# Designing an antibody Fv against a SnoaL-like protein

This site asks a binder to do several kinds of chemistry at once. A helical face offers greasy side chains that need covering, the neighbouring strand offers backbone groups that need hydrogen-bond partners, and glutamates on both are costly to take out of water. The target is a SnoaL-like protein from Actinomycetota, possibly a single domain of it, and the binder is an antibody Fv.

Target sequence: MGDGNVGQEFLATQVQLLEAGDTAGLSQRYAEDAEFVRLDKVVRGRTGIKELFDAYLEQKPNIEQVEAVQITDDTVLYQAREQLDGREVWAVGTLVFVDGQVWRQSVAFIDR

Starting Fv: VH: QVQLQESGPGLVKPSETLSLTCSVSGGSVDTRYWTWIRQPPGKGLEWVGYISYSGRTNYNPSLKSRITISVAPSKNHFSLELTSMTAADTAVYYCARTAGVTPDALAYWGQGTLVTVSS VL: DIVMTQSPVSLPVTPGEPASISCNSSQSVQFSETVNYLDWYLQKPGQSPKLMIYLNFLLSFGVPDRFSGSGSGTDFTLKISRVEAEDVGVYYCMQSLELPPTFGPGTRVDIK

The predicted pose of the binder on its target:
């Protein structure tokens, strides 16, 4: 097994970049025409996605438990319990990769 | 990058209390989980306990009555006190922080400090 | 406490060859169908442990993709597809499903 799965590699990279506060570096892992779909809005493009991650970090997120991760050749589905601004939420998301970059992503943050 | 450095005495007398401090740079003790691990010379690793960003602590039951882990946010430190030291407590003590995806996957470690218990 | 065991105790290797290390737990460390709380650390002589793999499948930052984790429940394997000289040291598995987190006794990997 030489090269890793793109979804697996991205998950590990996302942890590292968010820990460093490097949202610019993280946004470069997205396609130029990527769309990030939330329950409340849709954000398109790397600049908007960087801003979305900047706002996420302002909520001082802590992942308390990873509950599910499914990975295919080009798709990741995950579910985790998080603390955001002292509130406990479930984050359920899907990422779709094209040419090694995130092309589409959805995330639902569900209050508990 | 988050960096951790242990400090404290290298020699402790039997029955005395060990006090170790972990200095944190490149991050804040107000986030994540802050952990102590120890390793007796030539032996394996033992989880001692942690303190969370919210001040909650969890201690290894085998040591629970002797452990206090605390934070000093103004100095960006967290610390370990272990009372009633014996020869069995001789070990390299490490401080560590989580990877950010679980409370216990430890991605950042100090260099470790050897603590020897002898008269 | 969940007791972790590892085999072999010592594993002499030749650079370029594959290597495998087994880890077993006295109770399941599986949280869900897709999530196992099983991590791997490498401790090189005179150094602090380094997180290699967490959640059984995520490579820690800077860990090459010749490392992989597999297994579920109570039986886990760390694989190195082609061993390099820098891989020598003691490998520890650790469960983090239940408090206290517990480490295996270690597997020493040395060049033959």
């Amino acid at each position: 097994m030489g090269d890793g799965n793109v979804g697996q590699e991205f998950l590990a990279t996302q942890v590292q970049l968010l820990e460093a506060g490097d949202t610019a570096g993280l946004s470069q892992r997205y396609a130029e025409d990527a769309e990030f779909v939330r329950l409340d809005k849709v954000v398109r493009g790397r600049t908007g996605i960087k801003e979305l991650f900047d706002a996420y970090l302002e909520q001082k997120p802590n992942i308390e438990q990873v509950e599910a991760v499914q990975i295919t050749d080009d798709t990741v589905l995950y579910q985790a319990r998080e603390q955001l601004d002292g509130r406990e939420v479930w984050a359920v998301g899907t990422l779709v990769f094209v040419d090694g970059q995130v092309w589409r992503q959805s995330v639902a943050f569900i209050d508990r | 990058q988050v960096q951790l450095q242990e400090s404290g005495p290298g020699l402790v007398k039997p029955s005395e209390t060990l006090s170790l401090t972990c200095s944190v740079s490149g991050g804040s003790v107000d986030t994540r989980y802050w952990t102590w691990i120890r390793q007796p010379p030539g032996k394996g690793l033992e989880w001692v306990g942690y303190i969370s960003y919210s001040g909650r602590t969890n201690y290894n039951p085998s040591l629970k009555s002797r452990i206090t882990i605390s934070v000093a946010p103004s100095k960006n430190h967290f610390s370990l006190e272990l009372t009633s030291m014996t020869a069995a407590d001789t070990a390299v003590y490490y401080c560590a922080r989580t990877a950010g995806v679980t409370p216990d996957a430890l991605a950042y470690w100090g260099q470790g400090t050897l603590v020897t218990v002898s008269s | 406490d969940i007791v972790m065991t590892q085999s072999p105790v010592s594993l002499p290797v030749t650079p370029g060859e594959p290597a495998s290390i087994s880890c077993n737990s006295s109770q399941s460390v599986q949280f869900s169908e897709t999530v196992n709380y099983l991590d791997w650390y490498l401790q090189k002589p005179g150094q602090s442990p380094k997180l290699m793999i967490y959640l059984n499948f995520l490579l820690s930052f800077g860990v090459p993709d010749r490392f992989s984790g597999s297994g579920s429940g109570t039986d886990f394997t760390l694989k190195i597809s082609r061993v390099e000289a820098e891989d020598v040291g003691v490998y520890y598995c650790m469960q983090s499903l239940e408090l206290p987190p517990t480490f295996g006794p270690g597997t020493r990997v040395d060049i033959k």

Numbering runs sequentially along each chain and follows no antibody scheme. Antibody residues are marked heavy or light, and all others belong to the target. Nothing here is measured in a laboratory: both the structures and the binding effects are computed predictions.

At the start, the heavy chain meets Glu19 on the helix with heavy Arg32 and Arg97, and also touches Val15 and the stretch from Pro61 to Glu64. The light chain follows the strand from Gln65 to Ile71 and reaches the helix at Gln8, Leu11 and Gln16. In each round a script mutates the best design so far, called the parent sequence, and the variant replaces that parent only if it is predicted to be better.

Round 1. With asparagine in place of heavy Pro103, predicted affinity falls sharply. The proline, in CDR-H3, only grazes Glu64, whereas asparagine packs against it and hydrogen-bonds to its backbone. Heavy Tyr53 also gains a bond to Gln83. These added contacts do not explain the loss, but proline restricts its own backbone and may be holding the loop in a useful shape.

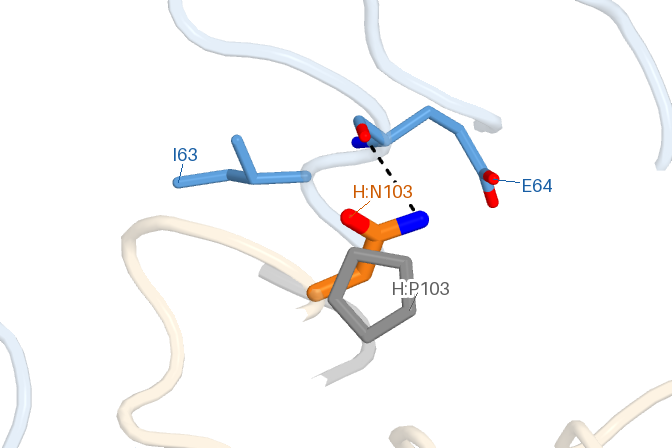
Asparagine in place of heavy Pro103 near Ile63 and Glu64, with the old side chain gray, the new one orange and target residues blue. The close-ups each come from a single predicted structure, whose polar contacts are dashed; the text counts only contacts that most of the models share.

Round 2. Tryptophan in place of heavy Tyr53 and leucine in place of light Phe57 make the modelled interaction much weaker. Tryptophan still lies against Asn62 and reaches Gln83, but lacks the tyrosine's hydrogen bond to Glu64. In CDR-L2, the phenylalanine spans helix and strand, touching Gln8, Leu11, Val69 and Ile71. The smaller leucine keeps the backbone bond to Gln8 but packs only on the strand side. Either loss could be responsible.

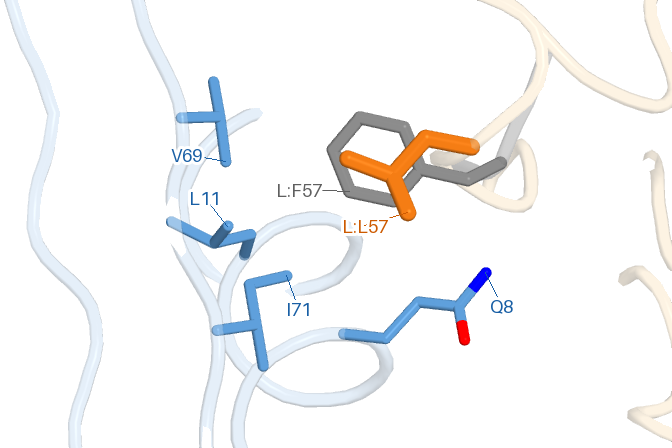
Leucine in place of light Phe57, with Gln8, Leu11, Val69 and Ile71.

Round 3. Valine goes in place of heavy Tyr108 and leucine in place of light Tyr37, and predicted affinity falls a long way. The complex can no longer be modelled reliably, so there are no new contacts to inspect. In the parent, heavy Tyr108 just brushes Glu19, while light Tyr37 hydrogen-bonds to the backbone of Val66. Leucine cannot make that side-chain bond, which is a plausible cause, although the pair cannot be separated.

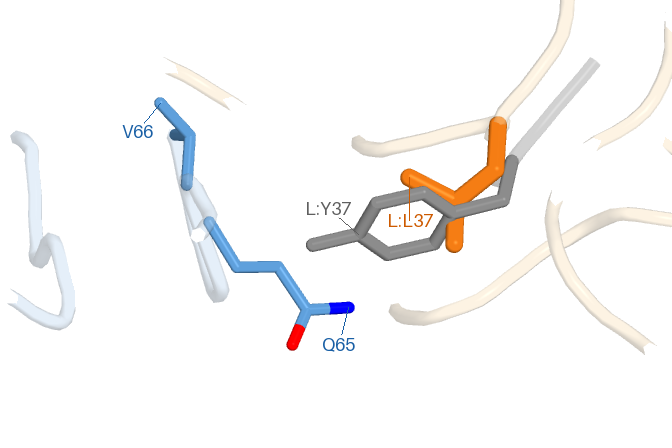
Leucine in place of light Tyr37, beside Gln65 and Val66.

Round 4. Phenylalanine in place of heavy Tyr53 leaves the modelled interaction far weaker. This mutation removes only a hydroxyl. The ring still packs against Asn62 and now Gln83, but its bond to Glu64 is gone, as are the bond from heavy Tyr33 to Glu64 and one from heavy Arg32 to Asn62. The hydroxyl probably both satisfies the glutamate and steadies the surrounding polar network, a reading that also fits the tryptophan of round 2.

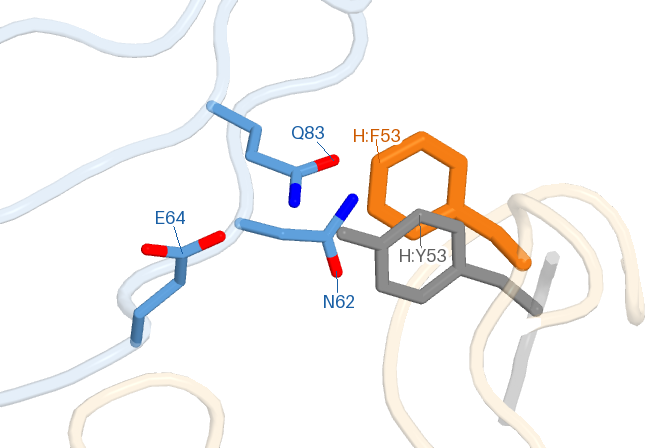
Phenylalanine in place of heavy Tyr53, with Asn62, Glu64 and Gln83.

Round 5. With serine in place of heavy Thr102 and tyrosine in place of heavy Ala107, predicted affinity rises. Threonine has only a marginal contact with Ile63, and serine has no lasting contact. The tyrosine, however, reaches Val15, which alanine does not. Covering that hydrophobic side chain is a likely benefit, but serine could also help the loop settle. Both mutations enter the parent sequence.

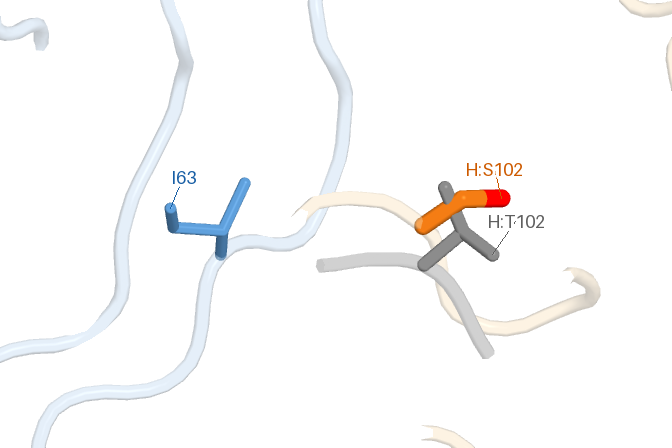
Serine in place of heavy Thr102, near Ile63.

Round 6. The modelled interaction gets much weaker with serine in place of heavy Tyr33 and aspartate in place of light Phe31. No trustworthy binding arrangement emerges. In the parent, heavy Tyr33 bonds to and packs against Glu64, and light Phe31 lies across Gln65 and Glu67. Serine has far less reach than tyrosine, while aspartate would trade a broad ring for a negative charge beside Glu67. Repulsion there may contribute.

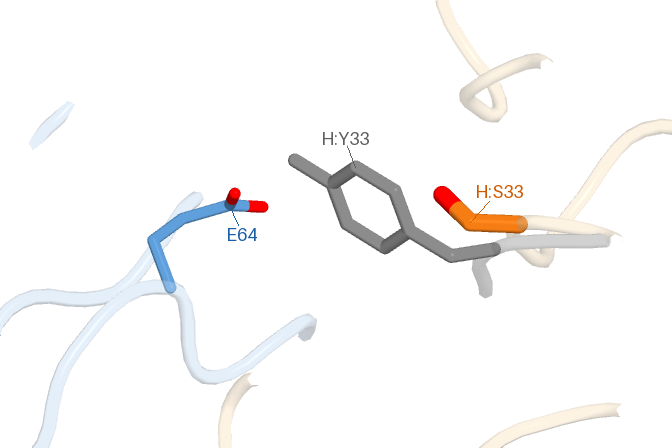
Serine in place of heavy Tyr33 near Glu64, with the variant overlaid on the parent's pose.

Round 7. Glutamine in place of heavy Arg32, together with tryptophan in place of heavy Tyr107, makes predicted affinity fall steeply. Arginine forms a salt bridge with Glu19 and hydrogen bonds to Asn62 and the Pro61 backbone. Shorter and neutral, glutamine keeps only the bond from its own backbone to Asn62, and heavy Tyr33 stops packing against Glu64. Tryptophan still covers Val15, so the arginine's loss is the likelier cause, though it is not tested alone.

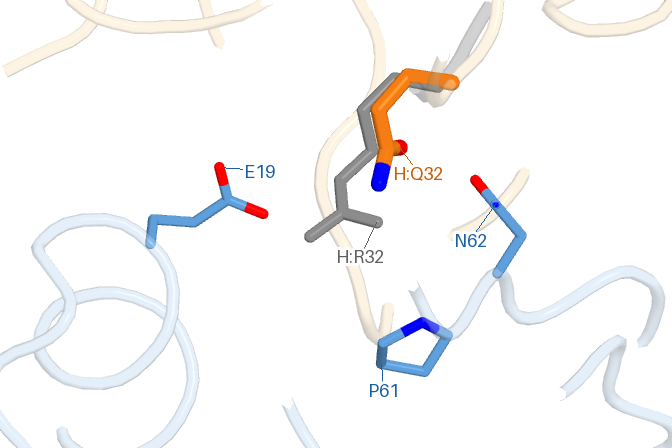
Glutamine in place of heavy Arg32, with Glu19, Pro61 and Asn62.

Round 8. Leucine in place of both heavy Tyr108 and light Phe31 gives a far weaker modelled interaction. The heavy-chain leucine gives up the tyrosine's faint contact with Glu19, and the light-chain leucine touches Gln65 but no longer Glu67. Packing also disappears between heavy Tyr33 and Glu64, and between light Phe57 and Val69. Such scattered losses suggest that one or both rings help seat the whole Fv.

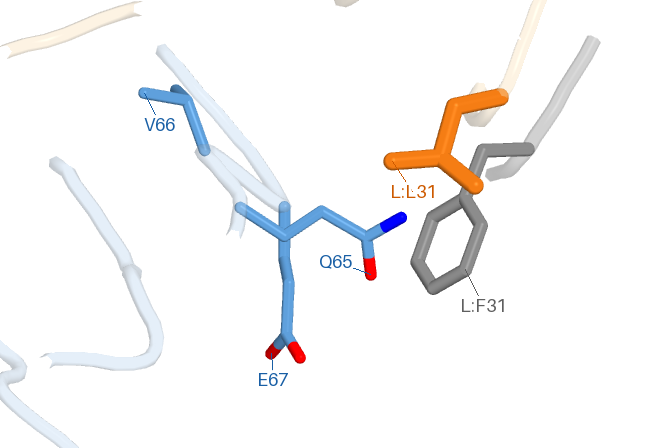
Leucine in place of light Phe31, with Gln65, Val66 and Glu67.

Round 9. When glutamate stands in place of heavy Thr31 and threonine in place of light Phe61, predicted affinity falls heavily. The Fv's placement becomes uncertain. Heavy Thr31 hardly meets Asn62 in the parent, while light Phe61 rests on Gln16. Threonine would cover less of the helix, and glutamate adds negative charge to a binder facing an acidic site. Both are possible explanations.

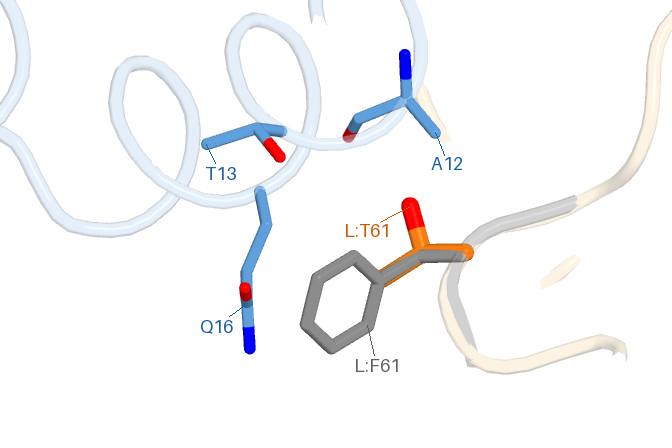
Threonine in place of light Phe61 near Ala12, Thr13 and Gln16, superimposed on the parent's pose.

Round 10. Phenylalanine in place of both heavy Tyr33 and light Tyr37 makes the modelled interaction much weaker. Again no dependable complex is predicted. The rings remain, but the hydroxyls that bond to Glu64 and to the Val66 backbone, respectively, are removed. At least one of these hydroxyls appears to matter. Light Tyr37 is also replaced in round 3, which casts suspicion on it without isolating it.

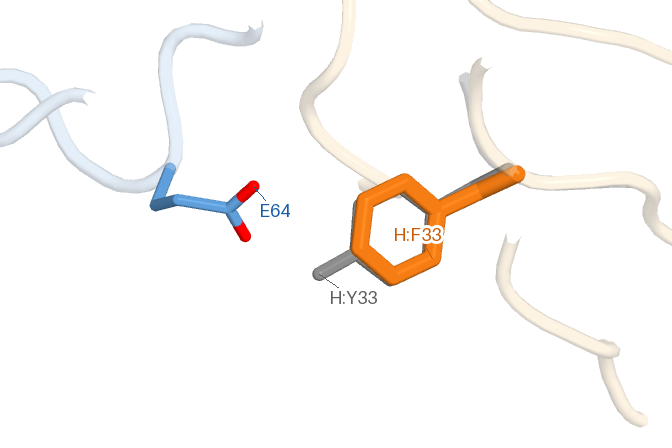
Phenylalanine in place of heavy Tyr33 near Glu64, shown on the parent's pose.

Round 11. Isoleucine in place of both heavy Gly100 and light Val35 leaves predicted affinity essentially unchanged. Glycine only skims Glu19 and Ile63, whereas heavy Ile100 packs against Glu19 and uses its backbone to bond to both. Light Ile35 extends the valine's contact with Val66, Glu67 and Ala68 to Val69. Further contacts form along the helix, but light Phe57 loses Ile71. The extra contacts bring no net gain, and neither mutation is kept.

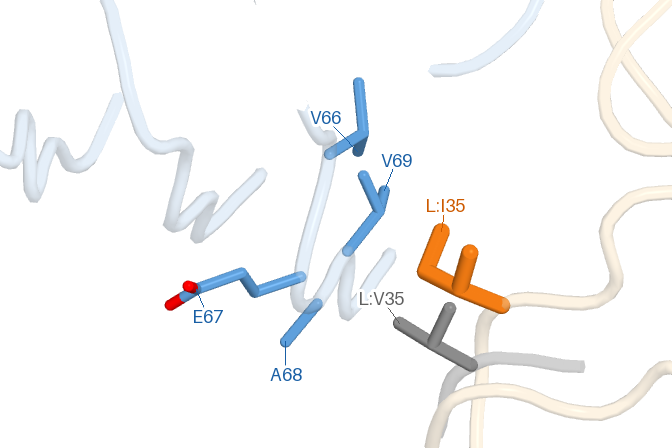
Isoleucine in place of light Val35, along Val66, Glu67, Ala68 and Val69.

Round 12. With threonine in place of heavy Tyr33 and isoleucine in place of light Leu59, the modelled interaction holds about level. Threonine loses the tyrosine's hold on Glu64. Light Leu59 scarcely reaches Ala12, while the isoleucine makes a backbone hydrogen bond to Gln8. That gain may offset the loss, or heavy Tyr33 may be dispensable, which would point to the light-chain mutations in rounds 6 and 10. The parent sequence stays.

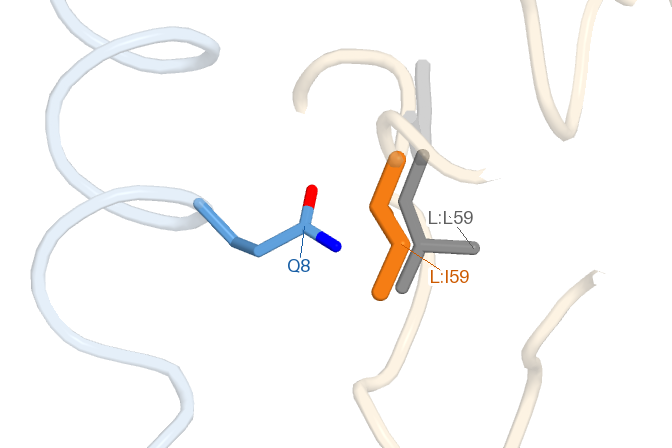
Isoleucine in place of light Leu59, next to Gln8.

Round 13. Predicted affinity falls sharply with alanine in place of heavy Gly100 and isoleucine in place of light Phe31. The variant has no well-defined position on the target. Since round 11 accommodates a larger residue at heavy position 100, simple crowding by alanine seems unlikely. The better suspect is loss of the flat ring over Gln65 and Glu67, although every replacement of light Phe31 so far comes with a second mutation.

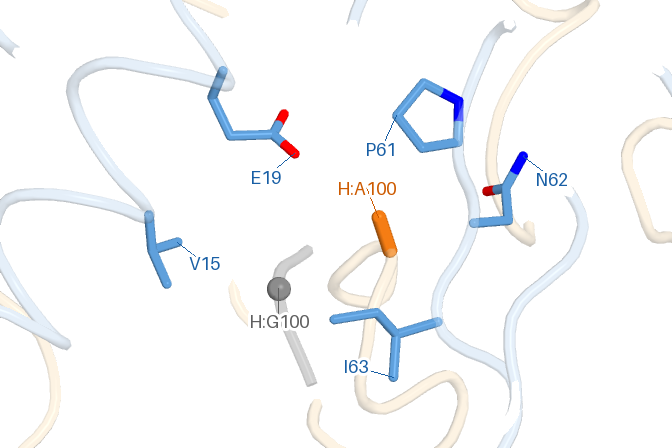
Alanine in place of heavy Gly100, overlaid on the parent's pose among Val15, Glu19, Pro61, Asn62 and Ile63.

Round 14. Leucine in place of heavy Asp30 and aspartate in place of light Ser32 leave the modelled interaction far weaker. The new contacts cannot be predicted with confidence. In the parent, heavy Asp30 forms a salt bridge with Lys60, and light Ser32 hydrogen-bonds to the Glu67 backbone. Leucine cannot pair with the lysine, and aspartate would bring like charges together at Glu67, so either change could do the damage.

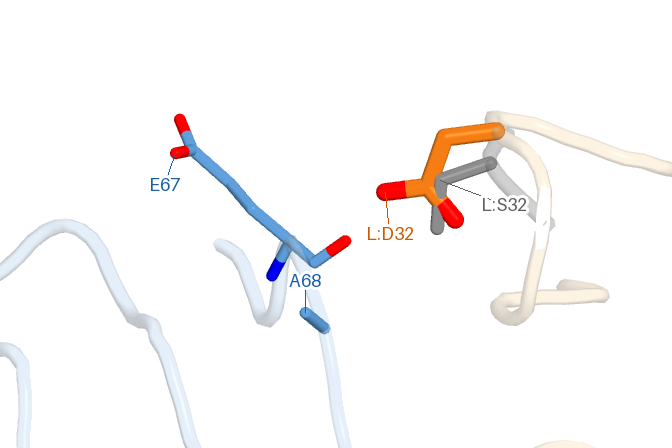
Aspartate in place of light Ser32 beside Glu67 and Ala68, laid over the parent's pose.

Round 15. Isoleucine in place of heavy Gly100 and asparagine in place of heavy Asp104 make the modelled interaction stronger. Where glycine makes only glancing contact, isoleucine packs against Glu19 and Pro61, and its backbone bonds to Glu19 and Ile63. Heavy Tyr107 also reaches Glu19, and light Phe57 gains Leu11 while losing Ile71. Neither residue at heavy position 104 touches the target consistently, but removing a negative charge may ease repulsion. The same isoleucine brings no net gain in round 11, so either asparagine helps here or light Ile35 hinders there. Both mutations join the parent sequence.

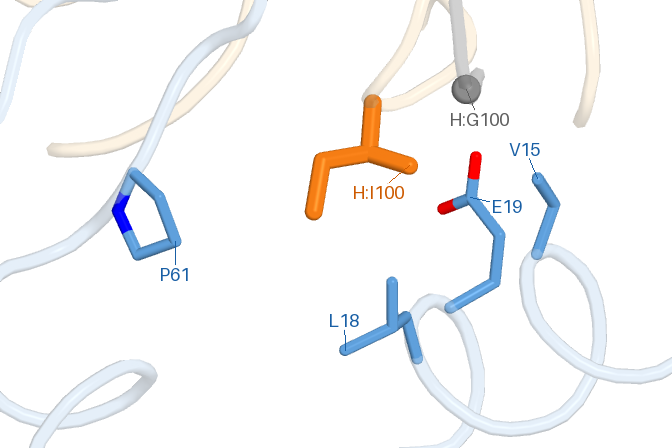
Isoleucine in place of heavy Gly100, with Val15, Leu18, Glu19 and Pro61.

Round 16. With arginine in place of heavy Tyr53 and tyrosine in place of light Ser32, predicted affinity falls a long way. No convincing complex results. Arginine could in principle pair with Glu64, but it lacks the ring that rests on Asn62 and Gln83 and positions the tyrosine's hydroxyl. The new light-chain tyrosine may also be too bulky to reproduce serine's close bond to the Glu67 backbone. Their separate effects are unknown.

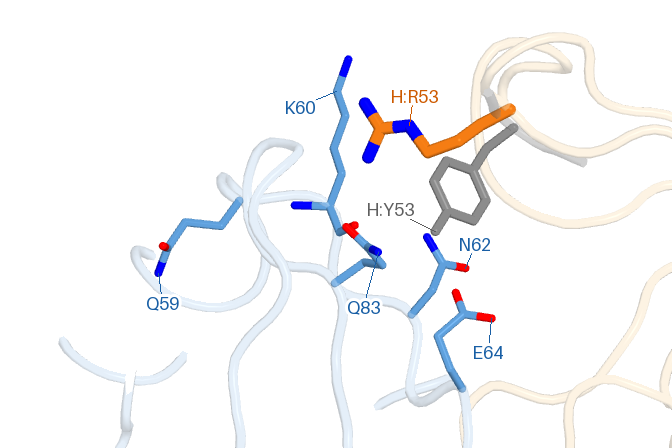
Arginine in place of heavy Tyr53, superimposed on the parent's pose with Gln59, Lys60, Asn62, Glu64 and Gln83.

Round 17. Isoleucine in place of heavy Ala99 makes predicted affinity rise. Alanine is only just within reach of Glu19, while isoleucine packs against it, presumably along the glutamate's nonpolar stem. Heavy Ser102 gains a backbone-to-backbone bond with Ile63, heavy Tyr108 closes on Glu19, and light Phe61 reaches Val15. Meanwhile heavy Ile100 and Tyr107 stop packing against Glu19, as does heavy Asp30 against Lys60. The benefit belongs to this single mutation and probably includes a resettling of the loop. It is carried forward.

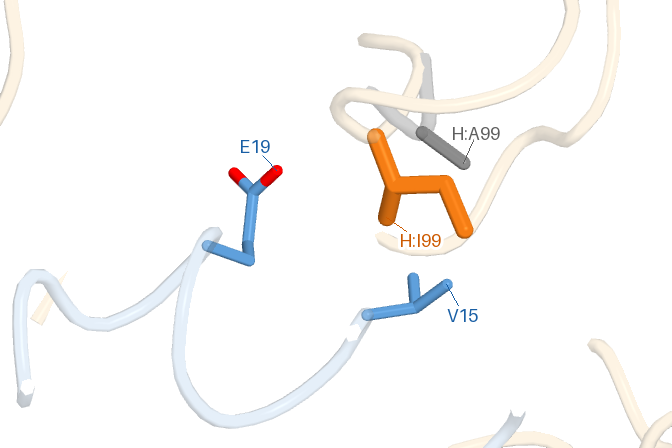
Isoleucine in place of heavy Ala99, with Val15 and Glu19.

The round 17 design is the best overall, with a confidently modelled interface and predicted affinity far above that of the start. Its mutations all lie in CDR-H3: heavy Ile99, Ile100, Ser102, Asn104 and Tyr107.

Final Fv: VH: QVQLQESGPGLVKPSETLSLTCSVSGGSVDTRYWTWIRQPPGKGLEWVGYISYSGRTNYNPSLKSRITISVAPSKNHFSLELTSMTAADTAVYYCARTIIVSPNALYYWGQGTLVTVSS VL: DIVMTQSPVSLPVTPGEPASISCNSSQSVQFSETVNYLDWYLQKPGQSPKLMIYLNFLLSFGVPDRFSGSGSGTDFTLKISRVEAEDVGVYYCMQSLELPPTFGPGTRVDIK

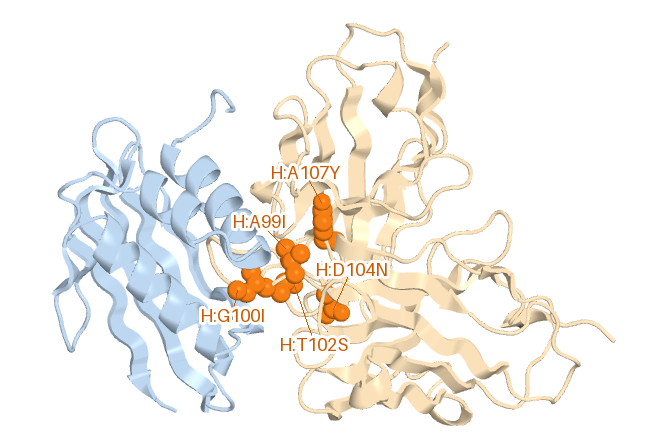
The final complex, with the target pale blue, the binder pale orange and side chains that differ from the start as orange spheres.

For this target, the predictions favor a binder that meets Glu19 with both charge and packing. Heavy Arg32 and Arg97 supply salt bridges, while heavy Ile99 and Tyr108 cover the side chain. Nearby, heavy Asp30 pairs with Lys60, and the CDR-H3 backbone bonds to Ile63. The clearest single-mutation evidence supports a branched hydrophobic residue at heavy position 99, proline at heavy 103 and a hydroxyl-bearing ring at heavy 53 for Glu64. Heavy Tyr33 appears more negotiable.

On the light chain, the evidence comes from paired mutations and is less certain. It favors aromatic rings at light positions 31, 57 and 61 to cover the strand and helix, with light Ser32 and Tyr37 bonding to the strand's backbone. The predictions argue against shrinking these rings, removing the hydroxyls of heavy Tyr53 or light Tyr37, or placing acidic side chains beside Glu67. Light Asp65 remains close to the like-charged Asp3, a possible liability that no round tests.